# Worked Problems in Nanobody Design Against a Regulatory Protein

The target is a regulatory protein (this may be one domain of it): MRTRTRPNQDIRDMLKDNGLTQWDLCKALELSEMTLYRRLRDELPEDQKQEYMKVIERLITLNA

The binder is a nanobody, numbered sequentially, with this starting sequence: QVQLQESGGGLVQAGGSLRLSCVASGRTSSLDSRVWFRQAPGKERKFVAAILGGYTRYAESVKGRFTISRDNAKNTVHLQMNSLKPEDTAVYYCHSEGLYSYDTYWGKGTQVTVSS

Folding the sequences together gives this model.
Amino acid sequence: MRTRTRPNQDIRDMLKDNGLTQWDLCKALELSEMTLYRRLRDELPEDQKQEYMKVIERLITLNA
Amino acid sequence: QVQLQESGGGLVQAGGSLRLSCVASGRTSSLDSRVWFRQAPGKERKFVAAILGGYTRYAESVKGRFTISRDNAKNTVHLQMNSLKPEDTAVYYCHSEGLYSYDTYWGKGTQVTVSS
């Protein structure tokens, strides 16, 4: 349990720390910004979180 | 498990256009990245453009002239090359990396020659 964080803070930090935006993630996942916002509002189940993390890792590679 | 085949290269005069295709066969996913690289004689292979889902990225030297796009129904990625310059002359390679398998694949390349 985190002491002071928004849901999915790990995903949010990973994007920010690598110069990526939620918009970049939306484009890769082919989701609207509103859909991604709603999905990140509550902590994702671990299996879905790992899928998002893999996509972000690939974006980091492509953006490098 | 994945095979990539480029096509669409050739000889064109400066200012002209070409459209490259990279067809993937085998076990593919829409979340596999597809990247175009190019290599001029005696030089390093350089990034040109990438697509992952709806995300696209371009090398600065080709922005506004080249467009990468994807046709998922045919497992094909295209590179539309407009306003071609002699410095675009190179062998163009298609590259893919699987999201889940981490395997990487390269095509054999297609020659693009731009004459002045």
């Amino acid at each position: 349990m985190r002491t002071r964080t928004r849901p999915n803070q790990d995903i949010r930090d990973m994007l920010k720390d690598n110069g990526l935006t939620q918009w970049d993630l939306c484009k890769a996942l082919e989701l609207s910004e509103m859909t991604l916002y709603r999905r990140l509002r509550d902590e994702l189940p671990e299996d879905q979180k790992q899928e998002y993390m893999k996509v972000i890792e690939r974006l980091i590679t492509l953006n490098a | 498990q994945v095979q990539l085949q480029e096509s669409g290269g050739g000889l064109v005069q400066a200012g002209g256009s070409l459209r490259l295709s990279c067809v993937a066969s085998g076990r593919t996913s829409s979340l596999d990245s597809r990247v175009w690289f190019r290599q001029a004689p005696g030089k390093e292979r350089k990034f040109v453009a990438a697509i992952l889902g709806g995300y696209t990225r371009y090398a600065e030297s080709v922005k506004g002239r080249f467009t990468i796009s994807r046709d998922n129904a045919k497992n094909t990625v295209h590179l539309q090359m407009n306003s071609l310059k002699p410095e675009d002359t190179a062998v163009y390679y298609c590259h893919s990396e699987g999201l889940y398998s981490y395997d990487t694949y390269w095509g054999k390349g297609t020659q693009v020659t731009v004459s002045s």

Structures and outcomes alike are computed, not measured: each substitution's effect on binding is judged from a predicted model of the complex and how well its interface scores.

## Trial 1: L to W at position 52

Problem. Position 52 lies in CDR2 of the binder. The substitution replaces L with W, exchanging a mid-sized greasy side chain for a large aromatic one. Does predicted affinity rise or fall?

Solution. Predicted affinity decreases sharply, so the parent sequence stays as it was. In the parent, L52 nestles against A28, R58, L59 and L62 of the target, a largely hydrophobic patch. With W52 the model settles on no reliable binding arrangement, so there are no new contacts to read. W is also hydrophobic, so its bulk is the likelier problem.

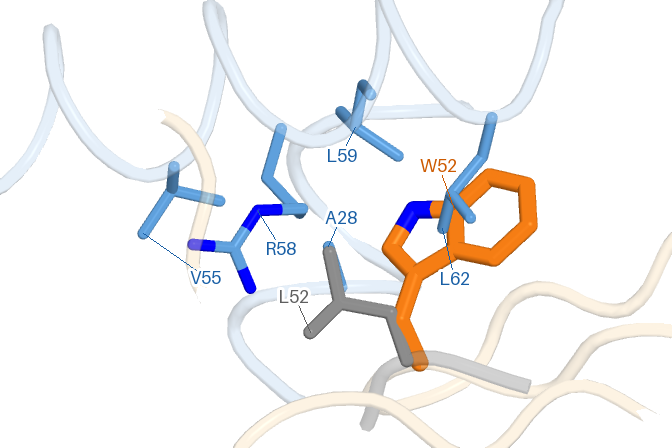
L52W, with the variant laid onto the earlier design's pose; the old side chain is gray, the new one orange, and target residues A28, V55, R58, L59 and L62 are blue. Only one of the repeated predictions is pictured each time, with dashes for its possible hydrogen bonds; some don't hold up in repeat predictions, and the text doesn't count them.

## Trial 2: E to I at position 97 and G to L at position 98

Problem. Two neighbors in CDR3 change together. E97 gives up its negative charge to become I, and G98 gains a side chain as L. Is the pair expected to help or hurt?

Solution. The pair is expected to help: it ranks better, and I97 and L98 both enter the parent sequence. E97 forms a salt bridge with target R58, which I97 cannot do. Yet I97 still lies against R58, and the backbone H-bonds from positions 97 and 98 to R58 both persist. Elsewhere, binder Y102 gains an H-bond to target E57. Perhaps hydrophobic contact with the long R58 side chain makes up for the lost charge pair, but this trial alone cannot divide the credit between the two substitutions.

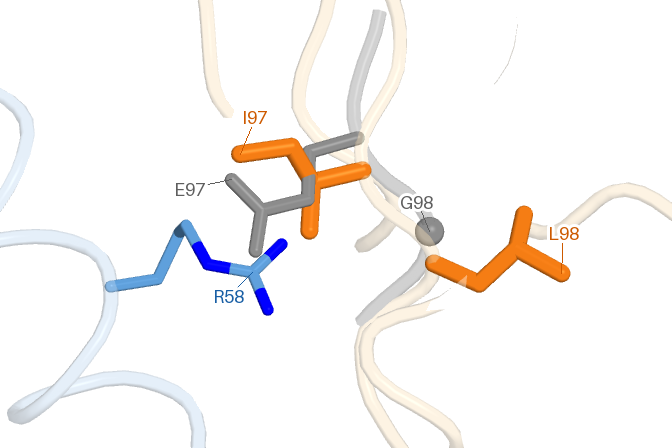
E97I and G98L beside target residue R58.

## Trial 3: R to D at position 57

Problem. R57, near the end of CDR2, becomes D. A long, positive side chain gives way to a short, negative one. How does the variant rank?

Solution. It ranks far worse, and R57 is kept. In the parent sequence the R57 side chain makes an H-bond to the backbone of target L62 and rests against L62 and N63. The D57 variant yields no trustworthy pose. A plausible reason is reach: D is much shorter than R and may be unable to span the same distance.

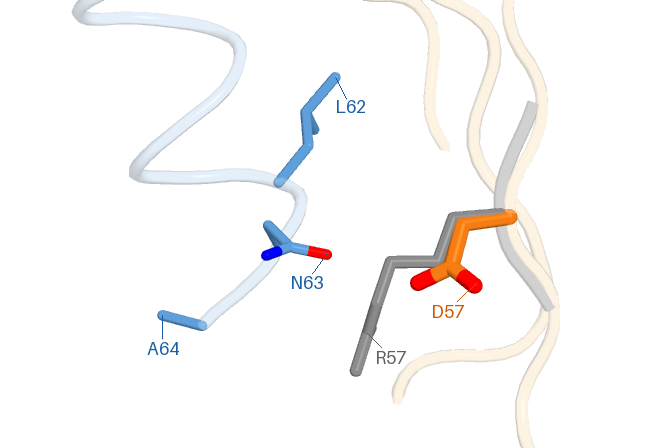
R57D, with the variant laid onto the earlier design's pose, near target residues L62, N63 and A64.

## Trial 4: S to H at position 33 and Y to M at position 102

Problem. One substitution falls in CDR1, where small S33 becomes the larger H. The other falls in CDR3, where Y102 becomes M and loses its hydroxyl. Does the double variant score above or below the parent?

Solution. It scores far below, and neither substitution is carried forward. Beforehand, S33 touches target R58 and L62, while Y102 H-bonds to K54 and E57. Afterward the model offers no dependable placement of the binder. M102 cannot reproduce the hydroxyl's H-bonds, and H33 is bulkier than S, but the trial does not show which change does the damage.

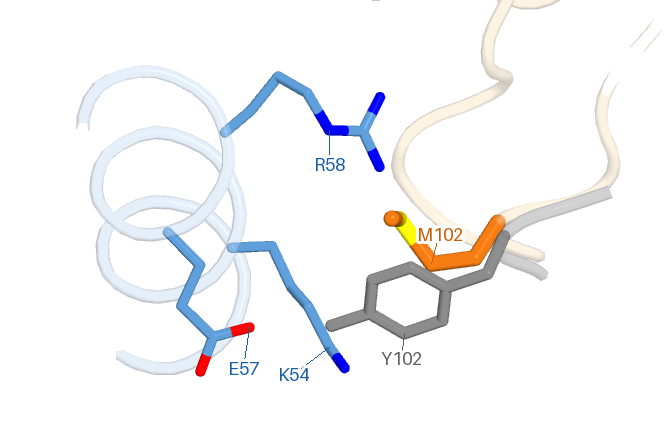
Y102M, with the variant laid onto the earlier design's pose, near target residues K54, E57 and R58.

## Trial 5: Y to R at position 55

Problem. Y55 sits in CDR2. The substitution to R removes an aromatic ring and adds a positive charge. Is the result superior or inferior by the score?

Solution. It is inferior by a wide margin, so Y55 remains. This residue has the broadest set of contacts in the parent: it covers D24, K27, A28, L59 and L62 of the target and H-bonds to N63. No confident complex emerges with R55. The new charge probably suits this spot badly, since target K27 is also positive and much of the surrounding surface is greasy.

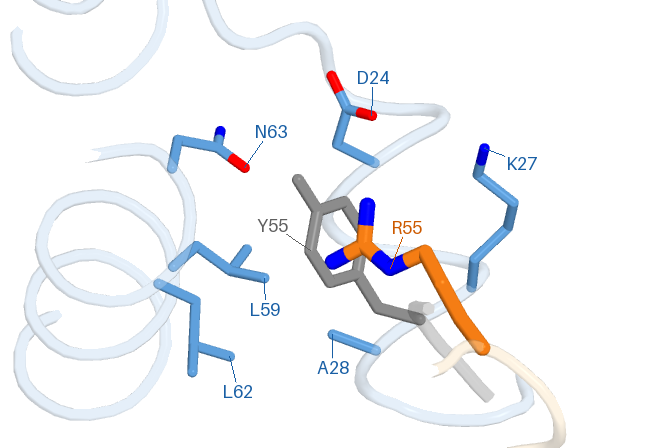
Y55R near target residues D24, K27, A28, L59, L62 and N63.

## Trial 6: Y to L at position 55 and Y to F at position 100

Problem. Here Y55 in CDR2 becomes L, which is hydrophobic but not aromatic, and Y100 in CDR3 becomes F, which differs only by a missing hydroxyl. What happens to the ranking?

Solution. The ranking drops severely, and both tyrosines stay. Y55 has the wide contacts described in Trial 5, whereas Y100 makes only slight contact with target E51. The variant's pose cannot be relied on. L55 lacks both the ring and the hydroxyl that can H-bond to N63, which makes it the likelier culprit, though the two changes are not separated.

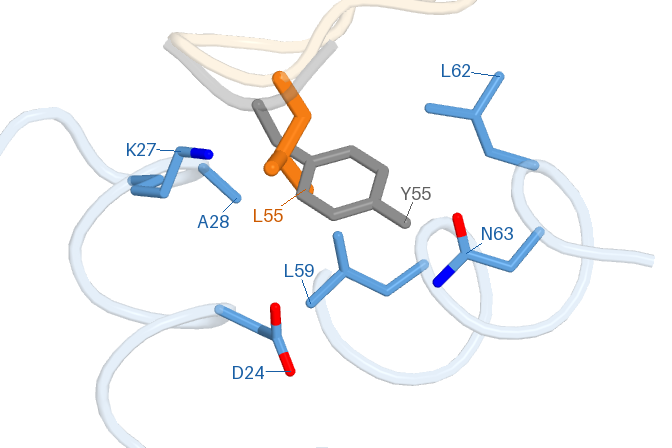
Y55L near target residues D24, K27, A28, L59, L62 and N63.

## Trial 7: R to Y at position 57 and Y to R at position 100

Problem. In this pair, R57 in CDR2 becomes Y while Y100 in CDR3 becomes R. Is the exchange expected to help or hurt?

Solution. It is expected to hurt, and badly; the parent sequence is unchanged. R57 supplies the side-chain H-bond to the backbone of target L62 and also contacts N63, while Y100 only grazes E51. No convincing pose is found for the double variant. Y57 is shorter than R and may not reach the same partner, but R100 could contribute to the loss as well.

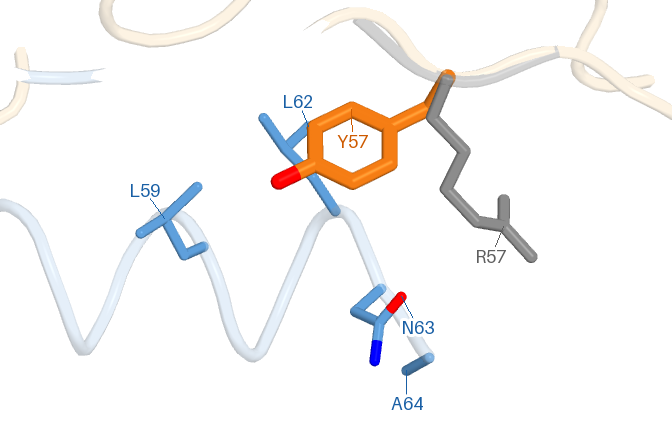
R57Y, with the variant laid onto the earlier design's pose, near target residues L59, L62, N63 and A64.

## Trial 8: A to Y at position 50

Problem. A50 opens the CDR2 region with one of the smallest side chains. The substitution puts a large aromatic Y there. Does predicted affinity increase?

Solution. No, it decreases greatly, and A50 is retained. In the parent, A50 makes a small hydrophobic contact with target L62. The Y50 model gives no interface worth interpreting. Size is the obvious suspect: a residue already touching the target leaves little evident room for a ring.

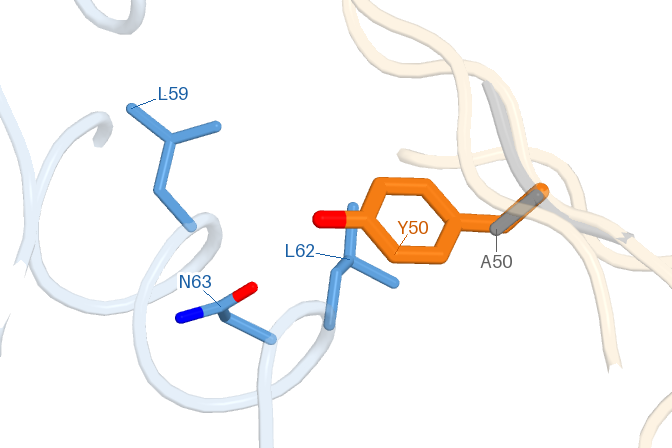
A50Y, with the variant laid onto the earlier design's pose, near target residues L59, L62 and N63.

## Trial 9: Y to M at position 55 and L to E at position 99

Problem. Y55 in CDR2 becomes M, a flexible hydrophobic residue, and L99 in CDR3 becomes the negatively charged E. Does the variant rank better or worse?

Solution. Much worse, so neither change is kept. Y55 loses its ring and hydroxyl, and L99, which lies against K54, V55 and R58 of the target, loses its greasy character. The prediction does not converge on a believable pose. M55 cannot replace the H-bond that Y55 makes to N63, but the effect of E99 remains untested on its own.

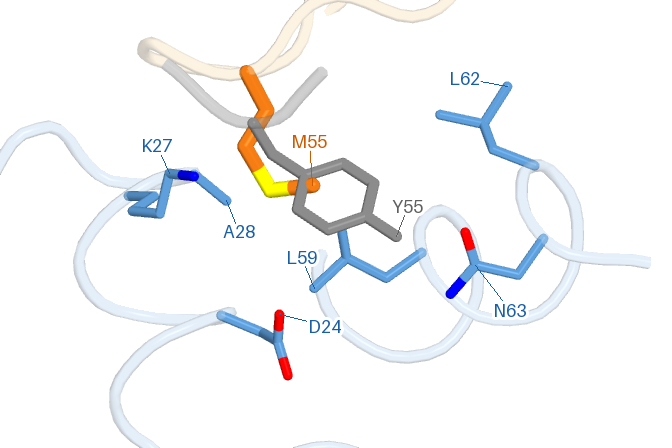
Y55M near target residues D24, K27, A28, L59, L62 and N63.

## Trial 10: L to V at position 52

Problem. Position 52 in CDR2 returns, this time with V, which is hydrophobic like L but slightly smaller. Is so modest a substitution tolerated?

Solution. By the score it is not: V52 is far inferior, and L52 stays. L52 still contacts A28, R58, L59 and L62 of the target in the parent, while the variant has no secure pose. Together with W52 in Trial 1, this suggests that hydrophobicity is not enough here and that the size and shape of L matter.

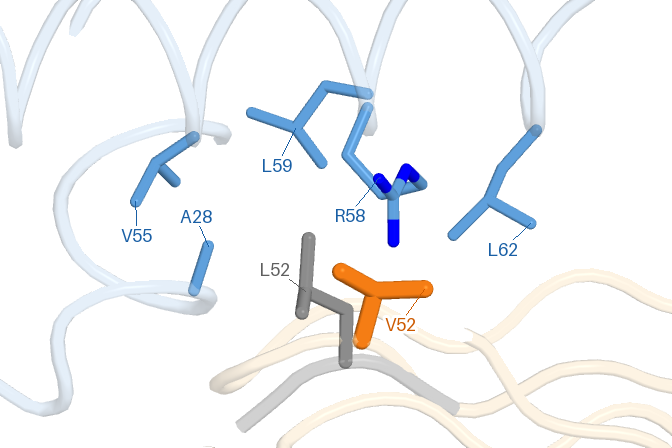
L52V, with the variant laid onto the earlier design's pose, near target residues A28, V55, R58, L59 and L62.

## Trial 11: Y to L at position 55 and L to Y at position 99

Problem. CDR2 residue Y55 becomes L, and CDR3 residue L99 becomes Y, so an aromatic side chain disappears from one loop and appears in the other. Does the score hold?

Solution. It falls far below the parent's, and both substitutions are dropped. The residues replaced are the widely connected Y55 and L99, which touches target K54, V55 and R58. Again the modelled complex is too uncertain to read. Every variant so far that lacks Y55 fares poorly, which fits a need for its ring and hydroxyl, although Y99 may share the blame here.

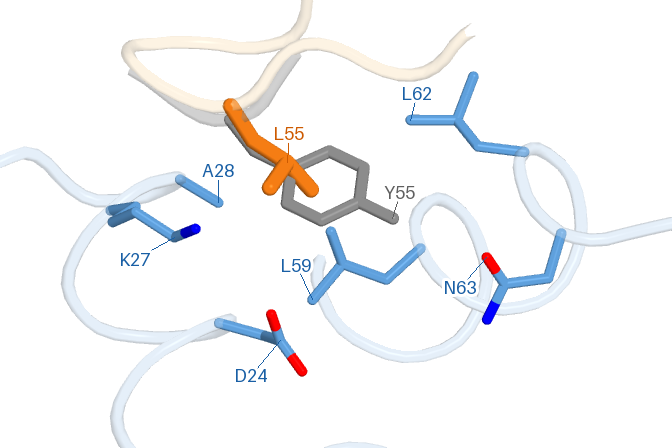
Y55L near target residues D24, K27, A28, L59, L62 and N63.

## Trial 12: L to G at position 98

Problem. L98, in CDR3, arrived in Trial 2. This substitution restores the original G while leaving I97 in place. How much does the side chain matter?

Solution. Very little: the variant ranks about level with the parent sequence, which keeps L98. The contact at this position is a backbone H-bond to target R58, and G98 makes it too. Binder L31 does lose its contact with V55, at no clear cost. The gain in Trial 2 therefore seems to owe more to I97 than to L98.

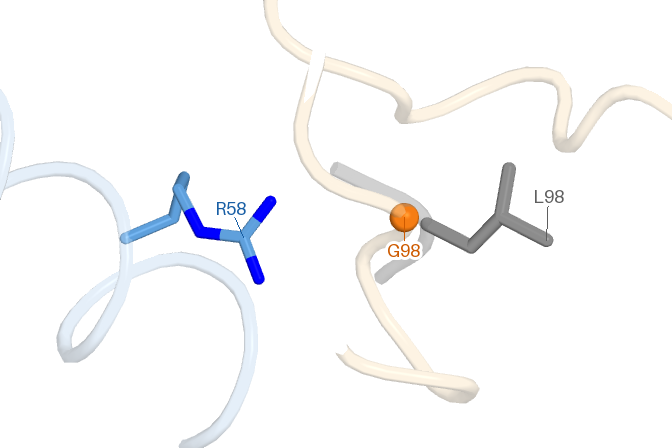
L98G beside target residue R58.

## Trial 13: L to D at position 99

Problem. L99 in CDR3 becomes D, trading a hydrophobic side chain for a short, negative one. Where does the variant land?

Solution. It lands roughly even with the parent, and L99 is kept. The side-chain contacts with K54, V55 and R58 vanish, but D99 makes a backbone H-bond to R58, as does binder L31. In exchange, L98's backbone H-bond to R58 and Y102's H-bond to E57 are lost. Negative charge may be acceptable here because target K54 and R58 are positive.

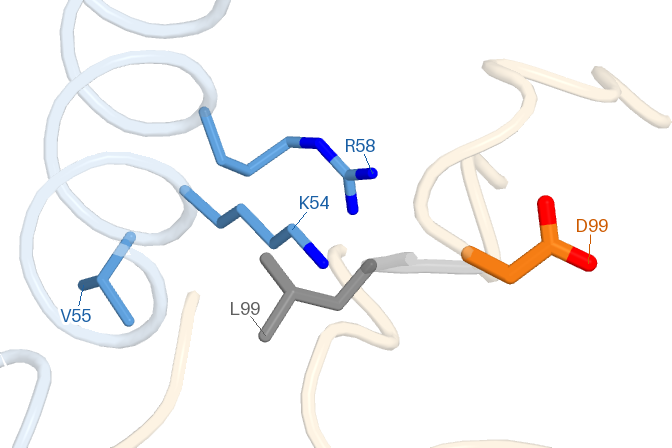
L99D near target residues K54, V55 and R58.

## Trial 14: Y to G at position 102

Problem. Y102 lies late in CDR3. Changing it to G removes the whole side chain, including the hydroxyl that H-bonds to the target. Is this expected to help or hurt?

Solution. It is expected to help: the variant ranks better, and G102 joins the parent sequence. That is surprising from the contacts alone. The H-bonds to K54 and E57 disappear, G102 merely brushes R58, and L31 and S33 lose their contacts with V55 and R58. The one listed gain is an H-bond from binder Y100 to target E51. These changes do not fully explain the improvement.

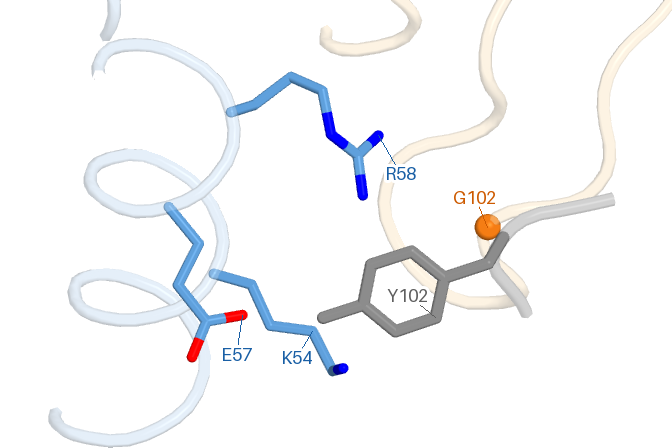
Y102G near target residues K54, E57 and R58.

## Trial 15: G to R at position 53

Problem. G53, in CDR2, has no side chain. The substitution installs R, which is long and positive. Does the score go up or down?

Solution. Down, by a large amount, so G53 remains. In the parent this residue only skims K27, A28 and E30 of the target. With R53 no pose can be trusted. A long side chain probably crowds a place where the two chains already run close together.

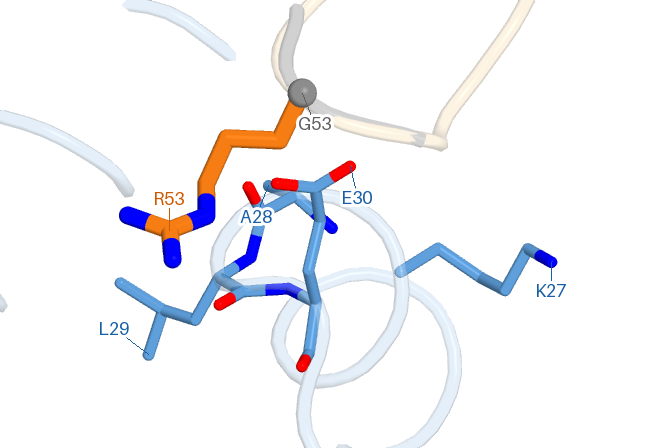
G53R, with the variant laid onto the earlier design's pose, near target residues K27, A28, L29 and E30.

## Trial 16: L to R at position 99

Problem. Position 99 in CDR3 is tested again, now with the positively charged R. Can a new charge improve on L?

Solution. It cannot, according to the prediction: R99 ranks far worse, and L99 stays. This time there are contacts to examine. R99 forms a salt bridge with target E51 and a backbone H-bond to R58, but it gives up L99's contacts with K54 and V55, and Y100 loses its H-bond to E51. Positive charge close to K54 and R58 may be unfavorable, which would also fit the milder result for D99.

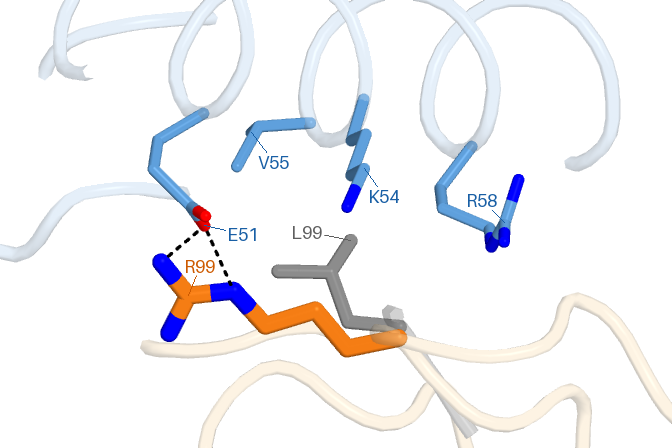
L99R near target residues E51, K54, V55 and R58.

## Trial 17: S to W at position 33

Problem. S33 in CDR1 becomes W, the largest side chain available. Does a bigger contact surface bring higher predicted affinity?

Solution. No. Predicted affinity decreases strongly, and S33 is kept. W33 does reach more of the target, touching R58, T61 and L62 where S33 touches only L62, and L31 and R57 gain contacts with L29 and L62. However, A50 loses L62 and I97 loses R58. The bulky ring may gain its own contacts by disturbing its neighbors'.

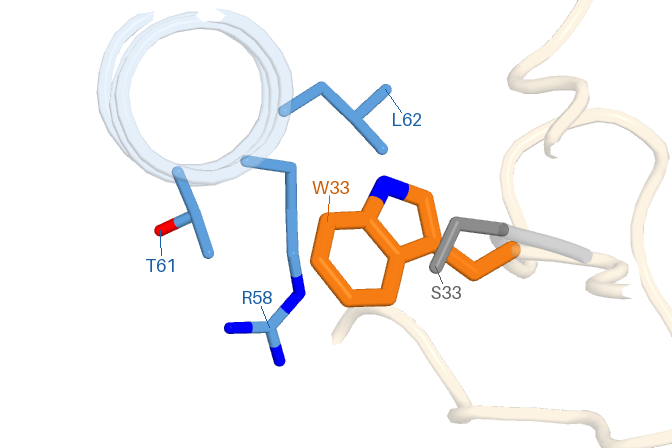
S33W near target residues R58, T61 and L62.

## Trial 18: S to P at position 33

Problem. The same CDR1 position now receives P, a compact and nonpolar residue. Is it superior or inferior to S?

Solution. It is superior by the score, and P33 is adopted. P33 touches both R58 and L62 of the target. L31 now meets E51, Y55 adds a backbone-to-backbone H-bond with K27, and Y100 exchanges its H-bond to E51 for contact with K54. A small hydrophobic surface likely suits L62 without the bulk of W.

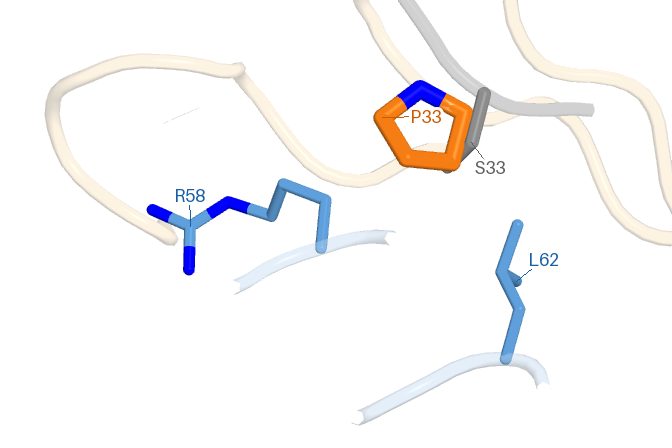
S33P near target residues R58 and L62.

## The Final Sequence

The best design overall is the parent sequence after Trial 18. It carries S33P, E97I, G98L and Y102G, and it ranks far better than the starting sequence: QVQLQESGGGLVQAGGSLRLSCVASGRTSSLDPRVWFRQAPGKERKFVAAILGGYTRYAESVKGRFTISRDNAKNTVHLQMNSLKPEDTAVYYCHSILLYSGDTYWGKGTQVTVSS

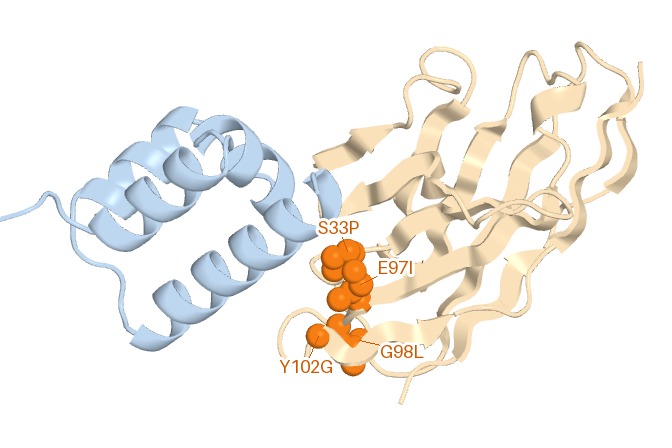
The whole final complex, with the target in pale blue, the binder in pale orange, and the side chains that differ from the start as orange spheres.

## What This Target Wants From a Binder

The predictions favor a compact, mostly hydrophobic CDR2 set against the target's A28, L59 and L62. Position 52 wants L itself, since both a larger and a smaller hydrophobic residue rank far worse. Position 55 wants Y: R fails alone, and L and M fail in company with other changes. R57 appears valuable for its side-chain H-bond to the backbone of L62; D fails alone, and Y fails in a pair. Positions 50 and 53 are best left small, judging by one bulky substitution at each.

Around target R58, the favored side chains are modest and nonpolar. P at position 33 beats S, while W ranks far worse and H fails only in a pair. I at position 97 probably drives the gain it shares with L98, because G98 does about as well as L98. Position 99 accepts L or D but not R, so extra positive charge near K54 and R58 is best avoided; E and Y there were never tested alone. At position 102, G outranks Y for reasons the contacts leave open, and the role of Y100 is unresolved.

The broader lesson is that more contacts do not guarantee a better prediction. W33 and R99 both gain interactions and still rank far worse, so a new contact should be weighed against what its neighbors lose.